# Fitting a nanobody to a histidine phosphatase family protein

This site on a histidine phosphatase family protein mixes aromatic and charged side chains across a helix, a strand and neighboring loops. A binder has to cover the nonpolar surface without stranding the charges and backbone groups that it shields from water. All structures and binding effects here are computed, and none is measured.

Target: MTRIVHLIRHGQSTFNLHYETTGEDPGHIDARLTELGLSQVEEARRRMAEEPVDLVIASPLTRALQTAHGVFGDRDVPVLVTCKHRERLESSCDVGRSPALLGADFPHWSFDHLADPWWHAGELDTRGLPYEPEDVFQERVRHFAEWVDARPETAIAVVGHGTFFRHLTGRWMNNCEVVSVRGPLVGAAETVV

Starting nanobody: QVQLVESGGGLVQAGGSLRLSCAASGSISSFDDGGWYRQAPGKQRELVATIYFEDFTLYADSVKGRFTISRDNAKNTVYLQMNSLKPEDTAVYYCRHIDFSGAGFYDYWGQGTQVTVSS

In silico complex, binder last:
Amino acid sequence: MTRIVHLIRHGQSTFNLHYETTGEDPGHIDARLTELGLSQVEEARRRMAEEPVDLVIASPLTRALQTAHGVFGDRDVPVLVTCKHRERLESSCDVGRSPALLGADFPHWSFDHLADPWWHAGELDTRGLPYEPEDVFQERVRHFAEWVDARPETAIAVVGHGTFFRHLTGRWMNNCEVVSVRGPLVGAAETVV
Amino acid sequence: QVQLVESGGGLVQAGGSLRLSCAASGSISSFDDGGWYRQAPGKQRELVATIYFEDFTLYADSVKGRFTISRDNAKNTVYLQMNSLKPEDTAVYYCRHIDFSGAGFYDYWGQGTQVTVSS
């Protein structure tokens, strides 16, 4: 049986909204969903309501957790939180929060397995951000794809981020867009028909 | 500085067993994923086994049922129990630690330990 993986980009965040209007980083550490973002999540919940899902894999960035909770929170499906597919650290919103702070906001999930910090912590760029180098990021994308491909579940939902999913699939996704991949994630971006 | 130190390799007769250990030294507090790879002379390095952060394991087909990967997070150590060894298992075995969190993506490799299985 061919596995299906549903990739779901988080709803609009406060960072997305501000950046789209100003072109500047507003300093929104671990940005939350906007009112529009919450509406997008509700629409994605309805779209996914009848789709079989055996496992939800969620990024620990707040916008992704809010999206996973809104889409799947009323379903009896396990949620696995992992930093493996967190957004490429390029902006303030890609800096995360400690497992303790996440646990306070999302008491239904466990964060005890996450390091503190679990986001990229390299050399600071000229903006003072620990910008994630391209080669480091691409290796992380590859490892994530290999891990998912090795899992036994037949229907997986992955709640994550635009730049990460573009490197995984070759496709840019809108907020709360759902892109379904049949077959392996490894090499999905390299297969153009 | 993080260093991976393999131990437990050596010479063994076919049908025998060895247990490889790979301990991380230095300031690393944990690792996310662990693995073992091997390389025979003149061949490409190949995956033997991986153990992921949630303890999900993956094995090469050639070792399934004979080898078992495990980990001890308190010791930052990954193990490979190798049973029913065959001459085809002769190789240098390398451990791998991957850390996705904290100070960047780190993909650490050990120096390797020789395993020789005599017929």

Numbering is sequential along each chain, with no antibody scheme. Each mutant is built on and compared with the parent, the best design so far.

## 1. L58N and F105D

L58N in CDR2 and F105D in CDR3 together are predicted to strengthen binding greatly. N58 settles against target A150, which leucine only grazes. D105 gives up the ring's contacts with target E139, R140 and H143, while binder F100 gains target V136 and E139, and G102 gains a backbone hydrogen bond to target W119. Binder D107 also no longer sits near the like charge of target E139. CDR3 may be better seated, though neither edit is isolated. Both carry forward.

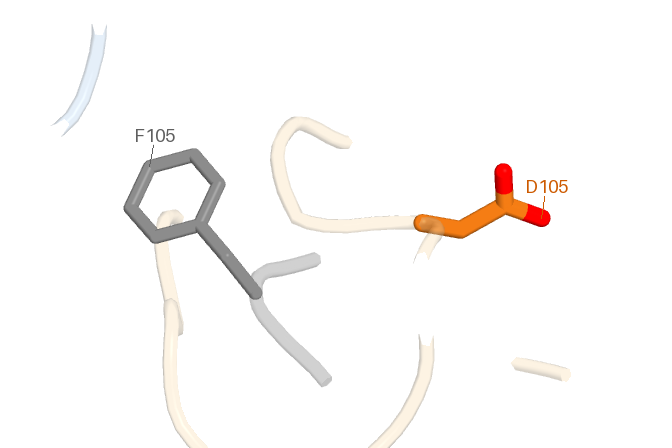
F105D, with the old binder overlaid on the new pose, shows the old side chain gray and the new orange; target residues, blue elsewhere, are too distant to draw. These views use one predicted model apiece and draw its polar contacts as dashes; the description keeps to bonds found in a majority of the models.

## 2. G104D

G104D in CDR3 comes out far behind in the prediction. The glycine only brushes target H120 and V136, and the mutant has no reliable pose. A side chain may disturb this parent's loop shape, but no contacts confirm that.

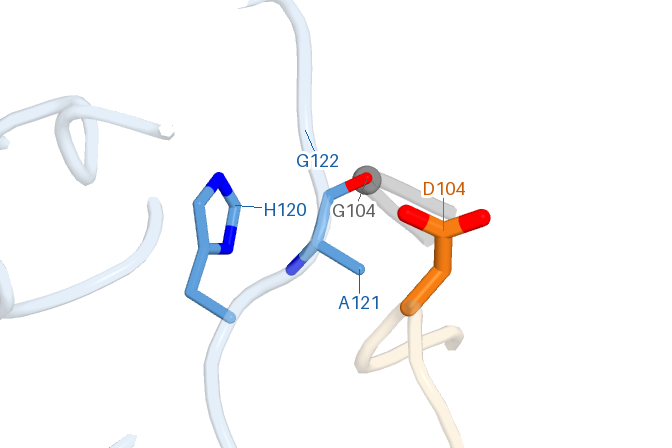
G104D is overlaid on the parent's pose beside target H120, A121 and G122.

## 3. A103S

With A103S in CDR3, predicted binding is reduced. Alanine skims target A121, and serine adds only a glancing contact with target H120. Binder E54 loses its hydrogen bond to target W147, so the cost may be indirect.

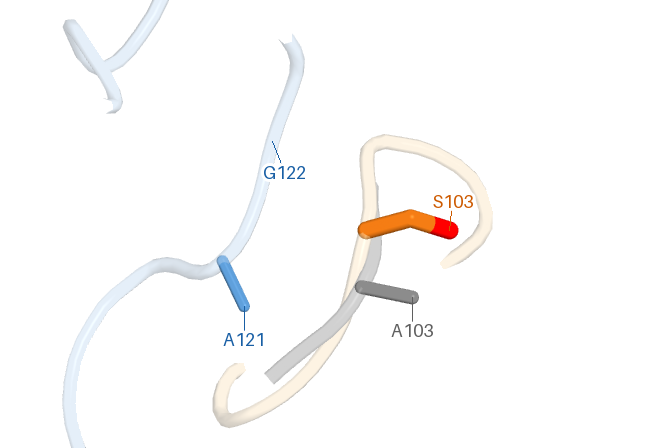
A103S appears with target A121 and G122.

## 4. Y52F

The CDR2 edit Y52F underperforms in silico. Tyrosine rests on target W147; without the hydroxyl, the ring also reaches target H143, E146 and A150. Binder R96 gains a salt bridge to target E139, but F53 loses target L80 and H113, and F100 loses target V136. The lost packing plausibly outweighs the gains.

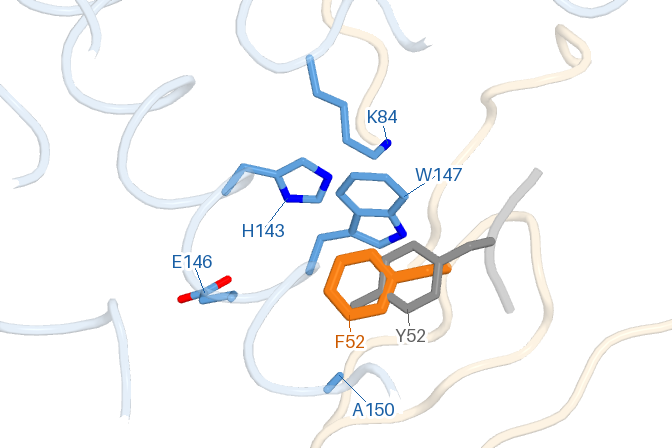
Y52F is shown among target H143, E146, W147 and A150.

## 5. I98N and G102L

Pairing I98N with G102L in CDR3 is predicted to weaken binding sharply. In the parent, I98 lies against target H143 and G102 hydrogen-bonds to the backbone of target W119 and A121. The mutant cannot be placed with confidence. Either polarity at 98 or bulk at 102 could be responsible.

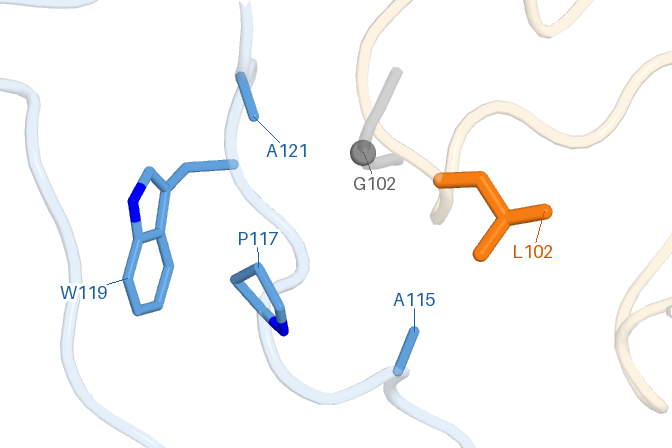
G102L is drawn with target A115, P117, W119 and A121.

## 6. E54D, A103S and G104D

Combining E54D in CDR2 with A103S and G104D comes out ahead in the prediction. The shorter D54 keeps the salt bridge to target R151 and trades target W147 for L80. S103 remains peripheral, while D104 hydrogen-bonds to target H120. Both CDR3 edits lose individually, so their effect appears to depend on the edits accompanying them. All three enter the parent.

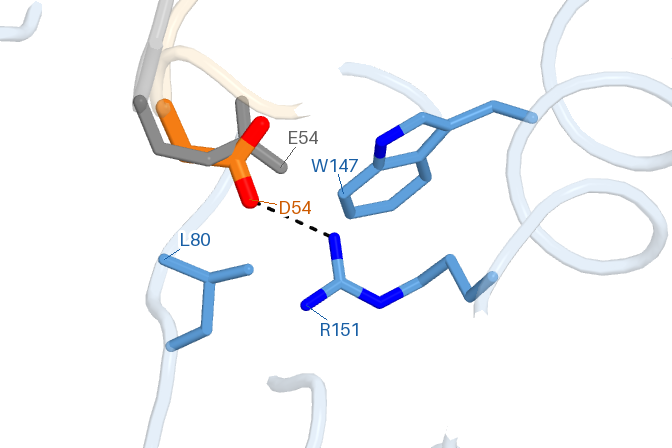
E54D appears beside target L80, W147 and R151.

## 7. G102T

The G102T mutant is predicted to bind far worse. Glycine's backbone bonds to target W119 and A121 give way to a faint touch on A121, and binder F100 leaves target V136. Branched threonine probably cannot match glycine's close approach or backbone angles.

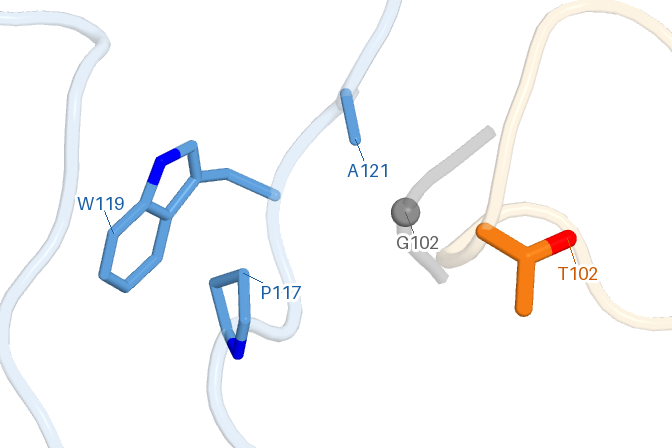
G102T is shown with target P117, W119 and A121.

## 8. Y52F and G102T

Y52F with G102T falls far behind in the prediction. No dependable pose emerges to show what becomes of Y52's contact with target W147 or G102's backbone bonds. Each edit has lost alone, and pairing them brings no rescue.

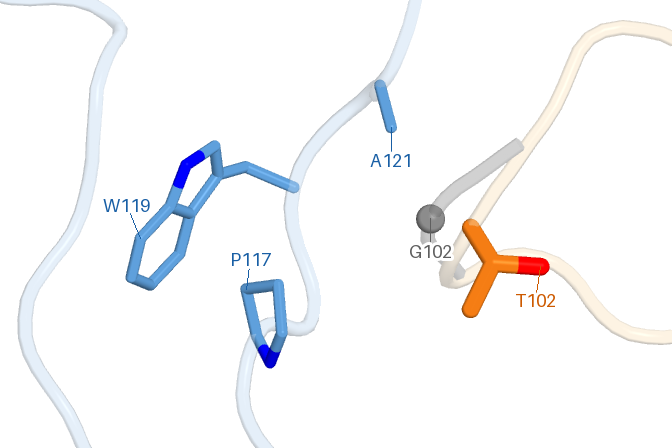
G102T in the double mutant appears near target P117, W119 and A121.

## 9. D105V

D105V in CDR3 is predicted to weaken binding. Neither residue contacts the target consistently, but binder N58 loses target A150 and F100 loses target V136. Position 105 may act through the loop's shape.

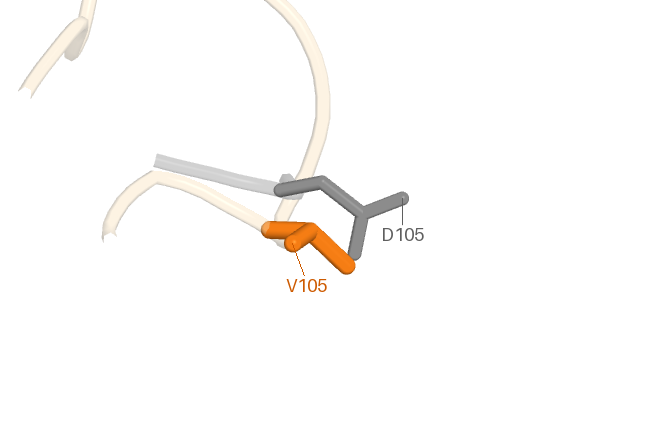
D105V is shown with no target residue near enough to draw.

## 10. D33R and F53L

Predicted binding is greatly reduced by D33R in CDR1 plus F53L in CDR2. The parent's D33 forms a salt bridge with target K84 and a hydrogen bond with target H143, while F53 nestles among target L80, T82, K84, H113 and W147. The mutant's pose is uncertain. Arginine could repel the lysine and leucine could underfill the ring's space, but their effects cannot be separated.

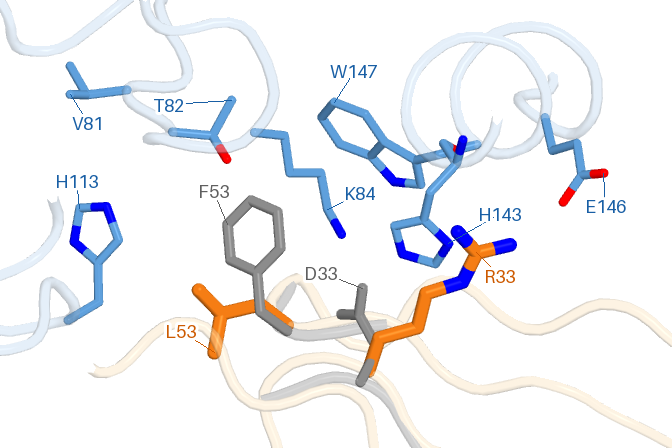
D33R and F53L are overlaid on the parent's pose near target K84, H113, H143 and W147.

## 11. S30G and D104E

With S30G in CDR1 and D104E in CDR3, predicted binding is essentially unchanged. Glycine forfeits serine's hydrogen bonding to the backbone of target H113 and L114. The longer E104 exchanges the bond to target H120 for bonds to the target backbone at A121 and E123, plus packing against G122. Gains and losses may cancel, and the parent stays.

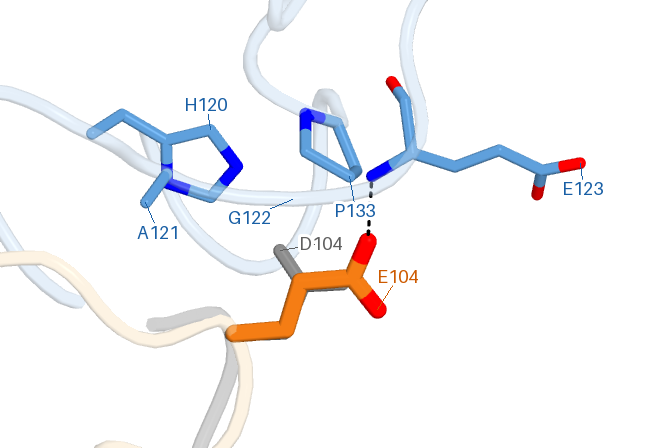
D104E is drawn with target H120, A121, G122 and E123.

## 12. F56T and D105V

F56T in CDR2, combined with D105V, outperforms the parent in silico. Threonine keeps target A150 and R151 and exchanges target P152 for W147. Binder D54 regains a hydrogen bond and packing with target W147, and Y52 adds target H143. V105 still lacks a steady partner. Since D105V alone loses on this same parent, F56T likely drives the gain, perhaps by letting CDR2 sit closer to the helix. Both edits are kept.

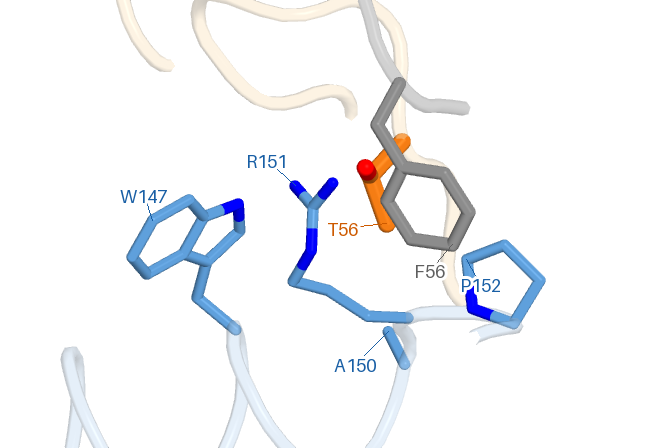
F56T appears with target W147, A150, R151 and P152.

## 13. Y52F and G102T

On the updated parent, Y52F with G102T underperforms heavily in silico. The pose shifts: F52 leaves target H143 for A150 and R151, binder D33 also loses H143, and T102 lacks glycine's backbone bonds. Disrupting the loop contact may unseat the wider interface.

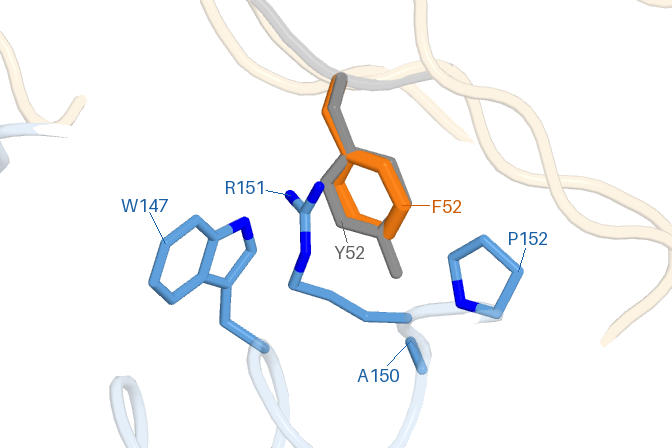
Y52F is shown by target W147, A150 and R151, with the old binder overlaid on the new pose.

## 14. S101N and G102S

The CDR3 pair S101N and G102S is predicted to bind much worse. N101 swaps serine's packing against target W118 for a backbone bond to target A115. S102 loses the bonds to target W119 and A121, suggesting that even a small side chain fits poorly here, although N101 may contribute.

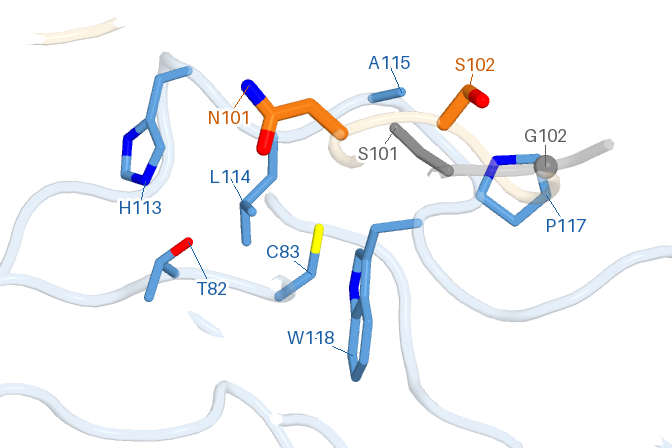
S101N and G102S appear near target A115, P117 and W118, with the old binder overlaid on the new pose.

## 15. G102S and D104G

G102S with D104G comes out far behind in the prediction. S102 retains the backbone bond to target A121 but loses that to W119, and G104 surrenders aspartate's contacts with target H120 and G122. Both edits plausibly loosen the hold on the same target loop.

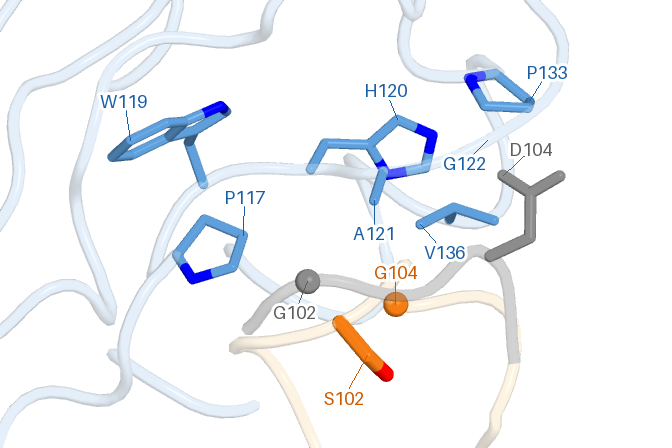
G102S and D104G are drawn with target W119, H120, A121 and G122.

## 16. T56I

Predicted binding is improved by T56I in CDR2, which joins the parent. Isoleucine keeps target A150 and R151 but drops W147, so the contacts alone do not explain the gain. A nonpolar side chain may better suit the alanine methyl and the arginine's hydrocarbon stem.

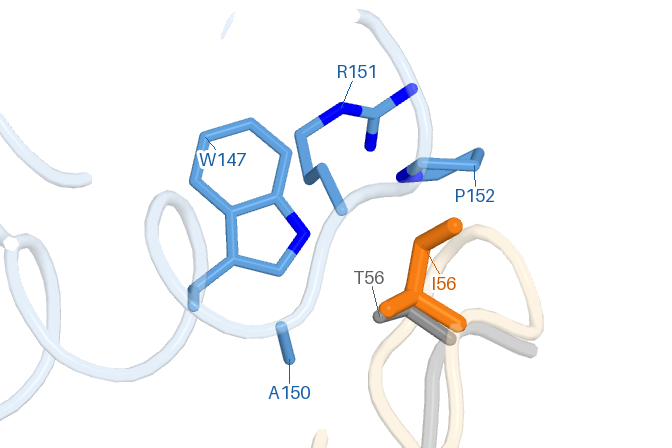
T56I is shown beside target W147, A150, R151 and P152.

## 17. D33S, I98K and S103G

Together, D33S, I98K and S103G are predicted to weaken binding severely. No trustworthy pose results. Serine cannot replace D33's salt bridge to target K84, and lysine brings charge where I98 meets target H143. These seem likelier causes than the loss of S103's light contact with target H120 and A121.

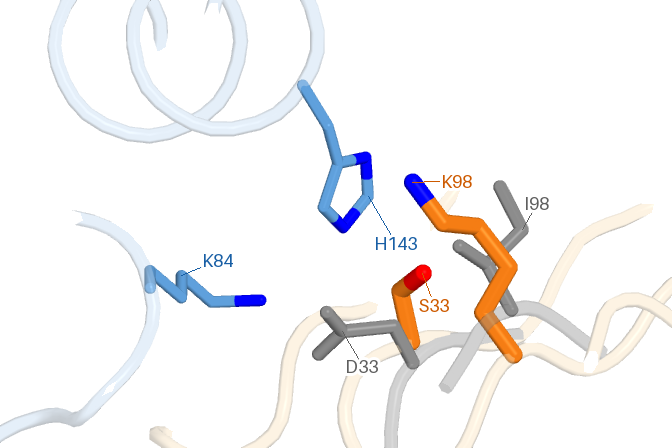
D33S and I98K are overlaid on the parent's pose by target K84 and H143.

## 18. I98T

I98T in CDR3 underperforms in silico. Threonine still lies against target H143, but binder F100 loses target V136. The larger, nonpolar isoleucine may support the surrounding packing better.

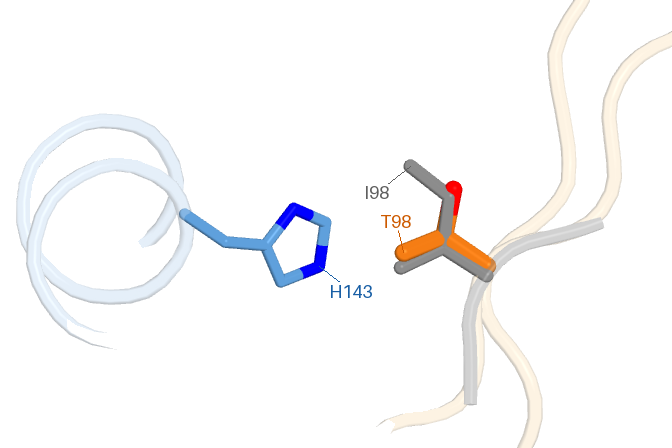
I98T appears with target H143.

## The final design

Mutant 16 is the overall best and is predicted to bind far better than the start. Its net edits are E54D, F56I, L58N, A103S, G104D and F105V, and its modelled interface is confident.

Final nanobody: QVQLVESGGGLVQAGGSLRLSCAASGSISSFDDGGWYRQAPGKQRELVATIYFDDITNYADSVKGRFTISRDNAKNTVYLQMNSLKPEDTAVYYCRHIDFSGSDVYDYWGQGTQVTVSS

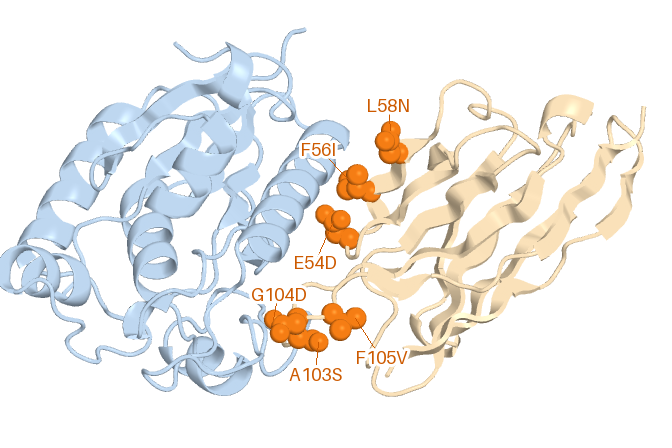
The final complex shows the target pale blue, the binder pale orange and the changed side chains as orange spheres.

## What this target wants

The predictions favor nonpolar packing along the target helix: binder Y52 on target H143 and W147, I56 on A150 and R151, I98 on H143, and F100 across V136, E139, R140 and H143. The ring of binder F53 links target W147 to L80, K84 and H113.

Short acids supply polar anchors, with binder D33 facing target K84 and D54 facing target R151. Binder D104 bonds to target H120, although it loses when introduced alone. Glycine at binder 102 allows backbone pairing with target W119.

The clearest thing to avoid is a side chain at 102, since every mutant carrying one falls far behind in the prediction. The predictions also disfavor removing Y52's hydroxyl, making position 98 polar and, on the evidence of combined edits only, replacing D33 or F53.